The binder covers a patch of the putative pterin-4-alpha-carbinolamine dehydratase of Halorhodospira halophila where a strand bearing tyrosine, arginine and lysine lies beside a loop bearing proline, glutamate and serine. The binder is an antibody Fv.

Target: MSLTDKTCVPCQGGVAPMDRQQAEQMLVQVPEWSLDTDARMIYRRFKFRNFIDALSFVNRVTEVAEAEDHHPDILLGYGYAEVRIQTHKIEGLHENDFILAAKVDALGA

Starting design: VH: QVQLQESGPGLVKPSETLSLTCTVSGFSVSRSNWHWVRQAPGKGLEWLGVIQSNGNTYYNTPFTSRLTISVDTSKNQFSLKLSSVTAADTAVYYCARERNTPLKHWGQGTLVTVSS VL: EIVLTQSPDFQSVTPKEKVTITCRASQSIVNFLHWYQQKPDQSPKLLIKHASTLESGIPSRFSGSGSGTDFTLTINSLEAEDAATYYCQQSITLLETFGQGTKLEIK

Co-folded model of the target and the binder:
Amino acid sequence: MSLTDKTCVPCQGGVAPMDRQQAEQMLVQVPEWSLDTDARMIYRRFKFRNFIDALSFVNRVTEVAEAEDHHPDILLGYGYAEVRIQTHKIEGLHENDFILAAKVDALGA
Amino acid sequence: QVQLQESGPGLVKPSETLSLTCTVSGFSVSRSNWHWVRQAPGKGLEWLGVIQSNGNTYYNTPFTSRLTISVDTSKNQFSLKLSSVTAADTAVYYCARERNTPLKHWGQGTLVTVSS
Amino acid sequence: EIVLTQSPDFQSVTPKEKVTITCRASQSIVNFLHWYQQKPDQSPKLLIKHASTLESGIPSRFSGSGSGTDFTLTINSLEAEDAATYYCQQSITLLETFGQGTKLEIK
Repeated sequence: MSLTDKTCVPCQGGVAPMDRQQAEQMLVQVPEWSLDTDARMIYRRFKFRNFIDALSFVNRVTEVAEAEDHHPDILLGYGYAEVRIQTHKIEGLHENDFILAAKVDALGA
Repeated sequence: QVQLQESGPGLVKPSETLSLTCTVSGFSVSRSNWHWVRQAPGKGLEWLGVIQSNGNTYYNTPFTSRLTISVDTSKNQFSLKLSSVTAADTAVYYCARERNTPLKHWGQGTLVTVSS
Repeated sequence: EIVLTQSPDFQSVTPKEKVTITCRASQSIVNFLHWYQQKPDQSPKLLIKHASTLESGIPSRFSGSGSGTDFTLTINSLEAEDAATYYCQQSITLLETFGQGTKLEIK
């Protein structure tokens, strides 16, 4: 079952975050994404011709995040958008983060 | 496990089209951004262009009229065509896979000589 | 359009010494700056991504720093195997560029 076939589920606050090895295993399914230094967040940078195209992409990400009730941080600049996904409640990574990453990838940017 | 291998003729005559193929193994060509970079003998790296997973292409300014990058998903390959070549196009040509903006995986490179 | 200027073009260095290579961009590239090592007759190898993040499998003697227009690659305690040409690359625009390269030789 691919990640895009799954739906994000509410994450309970007592759940332990993934360790680095678990996160690296999940990255195999979203290979364009990177871990931050502490393996608490995944991120991907997208490039566009101009600010308007980057903003248009950010709006599409917003629709996916709202549908999943799981929200990234986004850095928008001229010609780029960086999407950063983590589960703040557990201060680290959960399967939801990778589900959202896979659905962002499916947008075709 | 991702591996890239360039292939194509090592000698091309002036005014003809240089054509190279990069064969990708261990990863789907449709799921990444793929670049071509070249290096003239004794010189530095020169970025040529990219084909994105969505099919969009972007070429370095001097090459916009001569360069075509394309994907063949059935063979898991992407290719480069550079038309109207001259001796100045003699170089080692590399294919590369972008991962989150840097070029993480590179082919071994193939020397193409443009000579009569 | 975005020019990356490396310094120095060439450096002859002593093993176990600290080596610093710089890359200056003609306009801000934030941290969309990557460093590559290329040994003779080999393809380039990614060392540092996003200015300061060490690529998996790269020895910890390599580090990167900087943001905006001024970036530095540092090799702490140089080893003989580090003799190579080093390139910076910007990826902030769709039209990417490389620096001219810095050749590092061991005395």

All structures and binding effects described here are predicted by a model, and none has been measured. Binder residues carry the prefix VH or VL and are numbered sequentially along each chain, while residues without a prefix belong to the target. Each trial alters the parent, meaning the best design so far.

## Trial 1: CDR-H3 and CDR-L1

VH R99 hydrogen-bonds to the backbone of P31 and W33 and rests on E32. VH T101 touches R45, VL N31 hydrogen-bonds to it, and VL F32 lies against R45 and Y80. What does VH R99Q + VH T101I + VL N31D + VL F32W do?

The modelled interface improves, and this design becomes the parent. VH Q99 keeps the P31 bond, VL D31 forms a salt bridge with R45, and both VH I101 and VL W32 extend their packing to K47. Charge pairing and fuller cover of these long basic side chains probably help, though no substitution is tested alone.

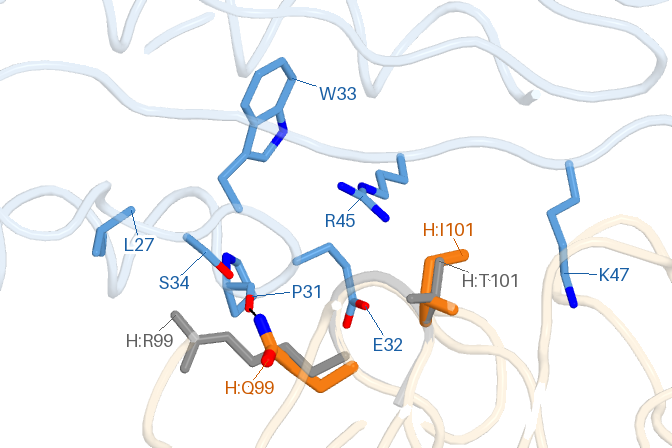
VH R99Q and VH T101I near P31, E32, R45 and K47, with old side chains gray, new ones orange and target residues blue. These views use one predicted model apiece and draw its polar contacts as dashes; some don't hold up in repeat predictions, and the text doesn't count them.

## Trial 2: Around K47

VH R31 grazes E32, VL W32 contacts R45, K47 and Y80, and the VL S91 backbone bonds to K47. How does VH R31K + VL W32Y + VL S91E fare?

It is computed to be strongly unfavorable, so the parent stays. VL E91 adds a salt bridge to K47, but VL Y32 no longer reaches that lysine. A second acid may be hard to accommodate where VL E96 already pairs with K47.

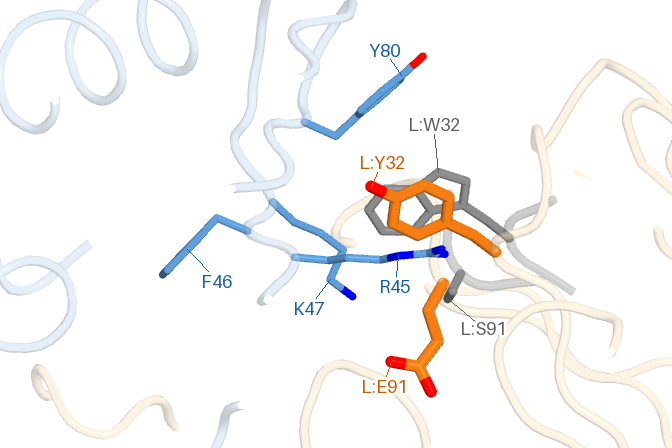
VL W32Y and VL S91E with R45, K47 and Y80.

## Trial 3: Small polar side chains

VH N54 brushes A109, VH I101 covers R45 and K47, and VL D31 pairs with R45. What follows from VH N54S + VH I101T + VL D31N?

The prediction is essentially unchanged, and the parent is kept. VH T101 loses K47, and VL N31 holds R45 by a hydrogen bond. Neither the isoleucine nor that salt bridge seems essential here.

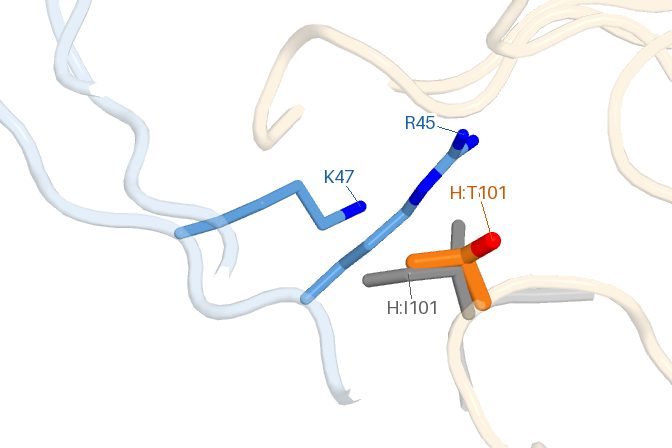
VH I101T beside R45 and K47.

## Trial 4: Redistributing rings

VH N100 hydrogen-bonds to S34 and the backbone of Y43 and R45, and leans on R44. VL W32 covers R45, K47 and Y80, and VL I92 also meets Y80. What happens with VH N100Y + VL W32I + VL I92F?

The modelled interface deteriorates sharply, and the variant is dropped. The binder cannot be placed reliably, so its new contacts are unknown. Tyrosine probably cannot reproduce the asparagine's compact bonding, although the other substitutions may contribute.

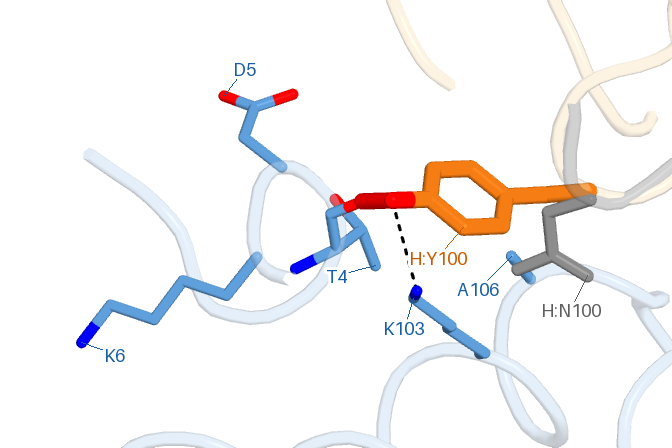
VH N100Y near T4, D5, K6 and K103, with the old binder laid onto the new pose.

## Trial 5: Across the site

VH F27 touches P31, VH Q52 has no stable contact, VH N100 bonds to S34 and the strand backbone, and VL L94 meets K47 and R49. What is the effect of VH F27G + VH Q52E + VH N100M + VL L94I?

The set is computed to be highly unfavorable and is discarded. Again no trustworthy pose emerges. As in trial 4, VH N100 is replaced, which suggests without proving that its amide matters.

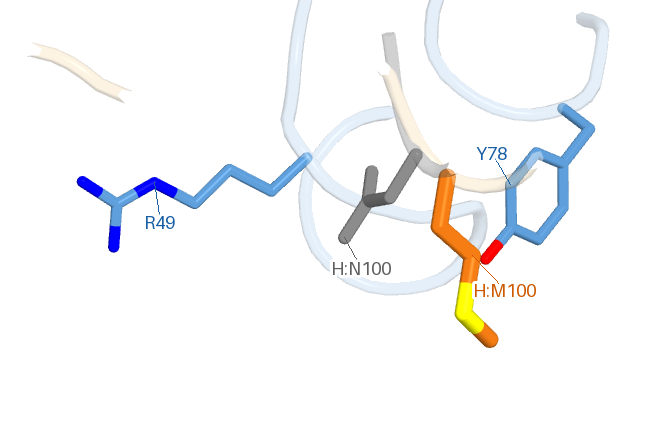
VH N100M near R49 and Y78, with the old binder superimposed on the new pose.

## Trial 6: Loop and strand contacts

VH N54 skims A109, VH Q99 bonds to the P31 backbone, VL D31 pairs with R45, and VL W32 spans R45, K47 and Y80. Where does VH N54S + VH Q99G + VL D31N + VL W32F lead?

The modelled interface deteriorates greatly, and the parent stands. The pose is too uncertain to interpret. Since trial 3 tolerates VH N54S and VL D31N, suspicion falls on the glycine, the phenylalanine or the combination.

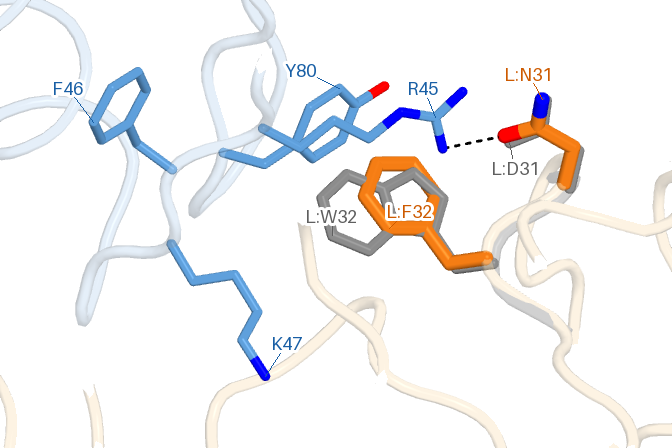
VL W32F and VL D31N with R45, K47 and Y80.

## Trial 7: Two glutamines and a tryptophan

VH Q52 makes no lasting contact, VH Q99 bonds to P31, and VL W32 lies over R45, K47 and Y80. How does the model respond to VH Q52G + VH Q99G + VL W32F?

It computes the change to be very unfavorable, leaving the parent in place. The binder shifts, VH G99 only grazes E32, and VL F32 loses K47. The unaltered VH N100 also loses its bonds to the strand backbone, perhaps because glycine next door makes CDR-H3 too flexible.

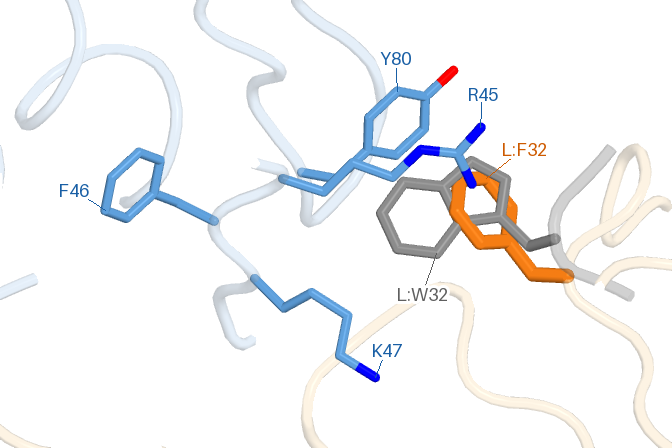
VL W32F among R45, F46, K47 and Y80.

## Trial 8: Branched side chains and a ring

VH Q52 has no steady partner, VH I101 and VL W32 share R45 and K47, and the tryptophan also meets Y80. What comes of VH Q52I + VH I101T + VL W32F?

The computed result is about level, and the parent remains. VH I52 finds no partner, and both smaller residues give up K47. With the phenylalanine tolerated here, VH Q99G becomes the likeliest shared cause in trials 6 and 7.

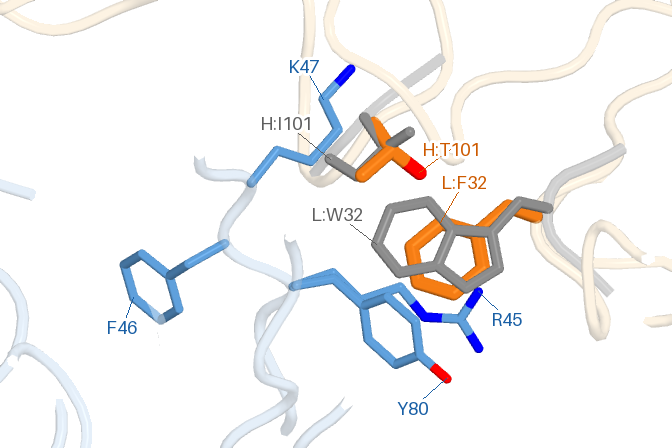
VL W32F and VH I101T with R45, K47 and Y80.

## Trial 9: An acid in CDR-L2

VL H50 hydrogen-bonds to Y43 and sits against Y43 and R45. What does VL H50D do alone?

The modelled interface improves slightly, giving a new parent. VL D50 keeps the Y43 bond and trades ring packing for a salt bridge with R45, an exchange that may explain why the gain is small.

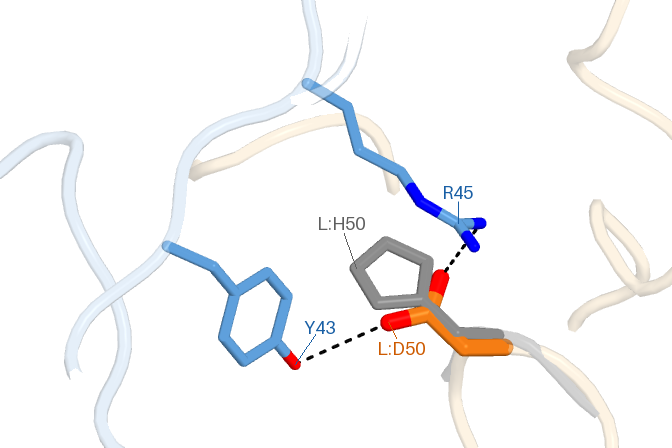
VL H50D beside Y43 and R45.

## Trial 10: Two leucines and a histidine

VL D50 engages Y43 and R45, while VH K104 and VL T53 have no consistent target contact. How does VH K104L + VL D50H + VL T53L compare?

It is computed to be favorable and is carried forward. VL H50 rests on Y43 and R45 and hydrogen-bonds to R45, VL L53 just reaches T37 and Y43, and VH L104 makes no stable contact. Because the histidine undoes a slight gain, one or both leucines probably help, but the contacts do not explain how.

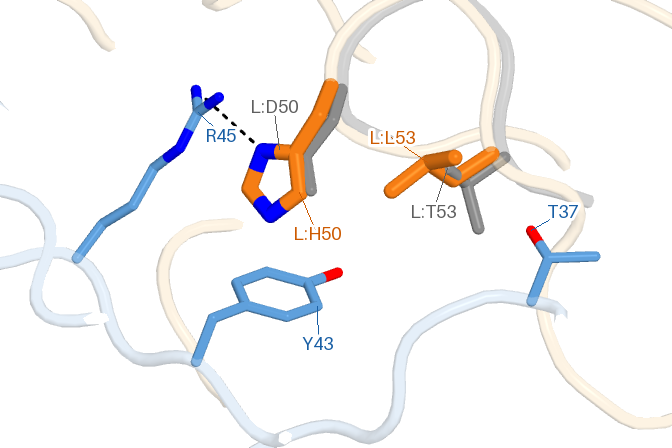
VL D50H and VL T53L with T37, Y43 and R45.

## Trial 11: Across the VL loops

VL W32 covers R45, K47 and Y80, VL H50 contacts Y43 and R45, and VL E96 pairs with K47. What results from VL W32Q + VL H50D + VL E96Q?

The modelled interface deteriorates, so the parent is retained. VL Q32 touches only R45, VL D50 hardly meets Y43, and the salt bridges to R45 and K47 disappear. Given trial 9, the glutamines are likelier causes than the aspartate.

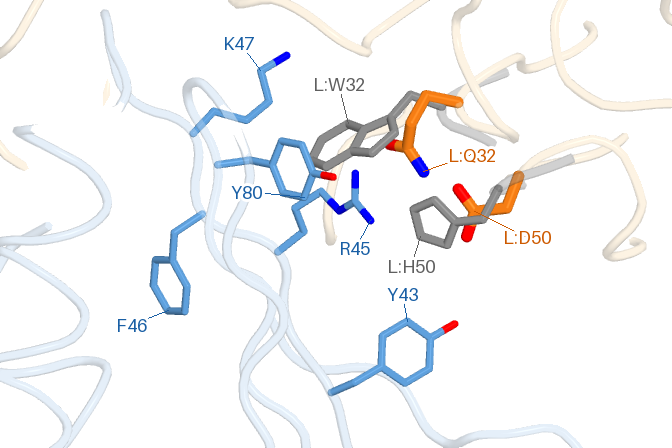
VL W32Q and VL H50D with Y43, R45, K47 and Y80.

## Trial 12: Both chains

VH Q99 now bonds to the backbone of P31, E32 and W33. VH I101 and VL W32 cover R45 and K47, and VL L53 brushes T37 and Y43. What about VH Q99E + VH I101T + VL W32F + VL L53H?

This combination is computed to be unfavorable and is set aside. VL H53 gains a bond to Y43, but VH E99 loses the backbone bonds and packing on K47 thins. Glutamate is a plausible cause, since it lacks an amide donor and brings negative charge near E32.

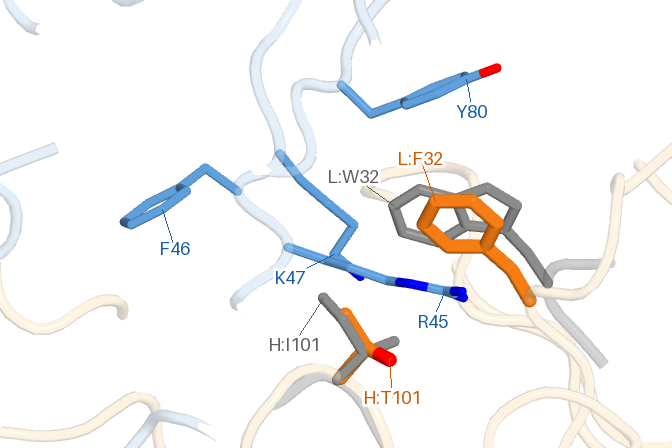
VL W32F and VH I101T near R45, F46, K47 and Y80.

## Trial 13: An amide in CDR-L3

VL E96 forms a salt bridge with K47. What does the similarly sized substitution VL E96Q change?

The modelled interface deteriorates, and the glutamate stays. VL Q96 scarcely contacts K47, and VL L94 loses its hold on that lysine too. The charge therefore appears to matter.

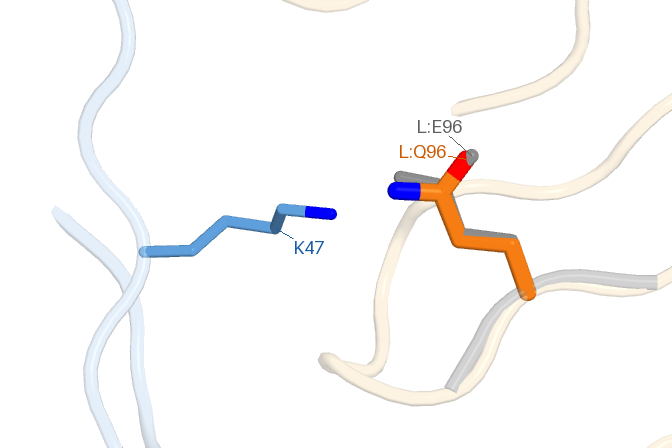
VL E96Q beside K47.

## Trial 14: Moving a negative charge

VH N54 skims G108 and A109, VH Q99 bonds to the loop backbone, and VL D31 pairs with R45. How does VH N54S + VH Q99E + VL D31N turn out?

Computed to be unfavorable, it does not replace the parent. VH E99 lies against P31 and E32 without the backbone bonds, and VL N31 offers R45 only a hydrogen bond. Trials 3 and 12 together point toward the glutamate.

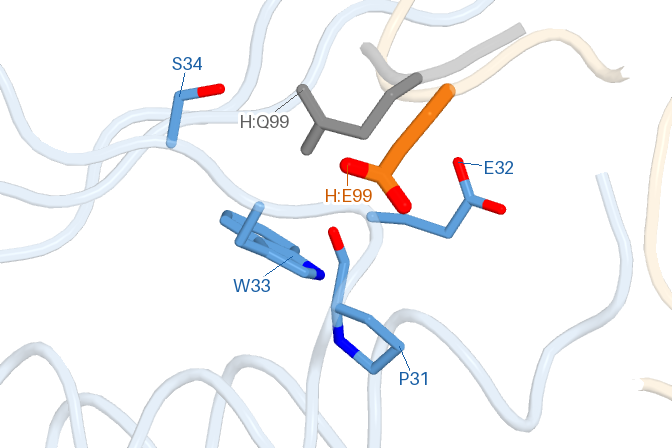
VH Q99E with P31, E32, W33 and S34.

## Trial 15: Valine in CDR-L1

VL W32 lies across R45, K47 and Y80. What does VL W32V do by itself?

The modelled interface deteriorates, and the parent is unchanged. Valine only grazes R45, while VL D31 and VL H50 lose their bonds to it. The ring may position this arginine for its neighbors.

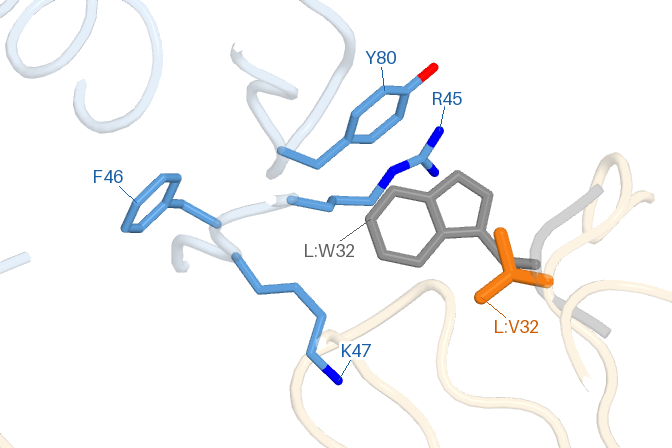
VL W32V with R45, K47 and Y80.

## Trial 16: Phenylalanine in CDR-L1

Starting from the same contacts with R45, K47 and Y80, what does VL W32F do?

The modelled interface holds about steady, and the parent keeps its tryptophan. VL F32 loses K47 but retains R45 and Y80, so the smaller ring seems sufficient.

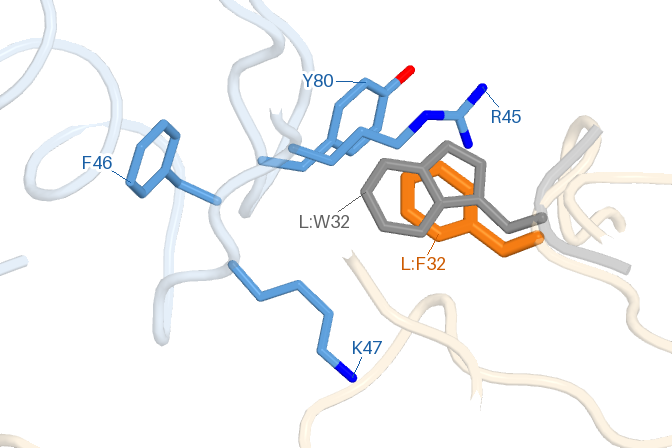
VL W32F beside R45, K47 and Y80.

## What the target favors

The best design comes from trial 10 and is computed to be far more favorable than the start, with a confidently predicted interface. It carries VH R99Q + VH T101I + VH K104L + VL N31D + VL F32W + VL T53L.

Final design: VH: QVQLQESGPGLVKPSETLSLTCTVSGFSVSRSNWHWVRQAPGKGLEWLGVIQSNGNTYYNTPFTSRLTISVDTSKNQFSLKLSSVTAADTAVYYCAREQNIPLLHWGQGTLVTVSS VL: EIVLTQSPDFQSVTPKEKVTITCRASQSIVDWLHWYQQKPDQSPKLLIKHASLLESGIPSRFSGSGSGTDFTLTINSLEAEDAATYYCQQSITLLETFGQGTKLEIK

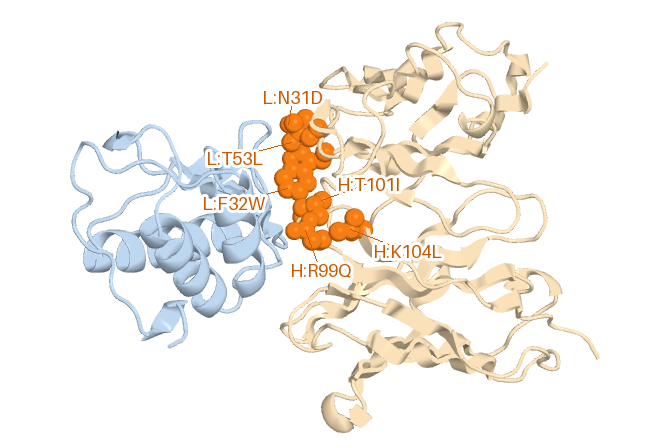
The final complex, with the target pale blue, the binder pale orange and side chains that differ from the start as orange spheres.

The predictions favor amides at VH 99 and VH 100, bonding to the backbone of the P31 to W33 loop and the Y43 to R45 strand, while VH R97 pairs with E32. They also favor an acid at VL 96 for K47, which the CDR-L3 backbone helps hold, and tryptophan or phenylalanine at VL 32 against R45 and Y80.

There is more latitude around R45, where VL 31 accepts aspartate or asparagine, VL 50 histidine or aspartate, and VH 101 isoleucine or threonine. Single substitutions argue against valine at VL 32 and against neutralizing VL 96. Combined ones argue, less directly, against glycine or glutamate at VH 99, bulky replacements for VH N100, and pairing VL Y32 with VL E91.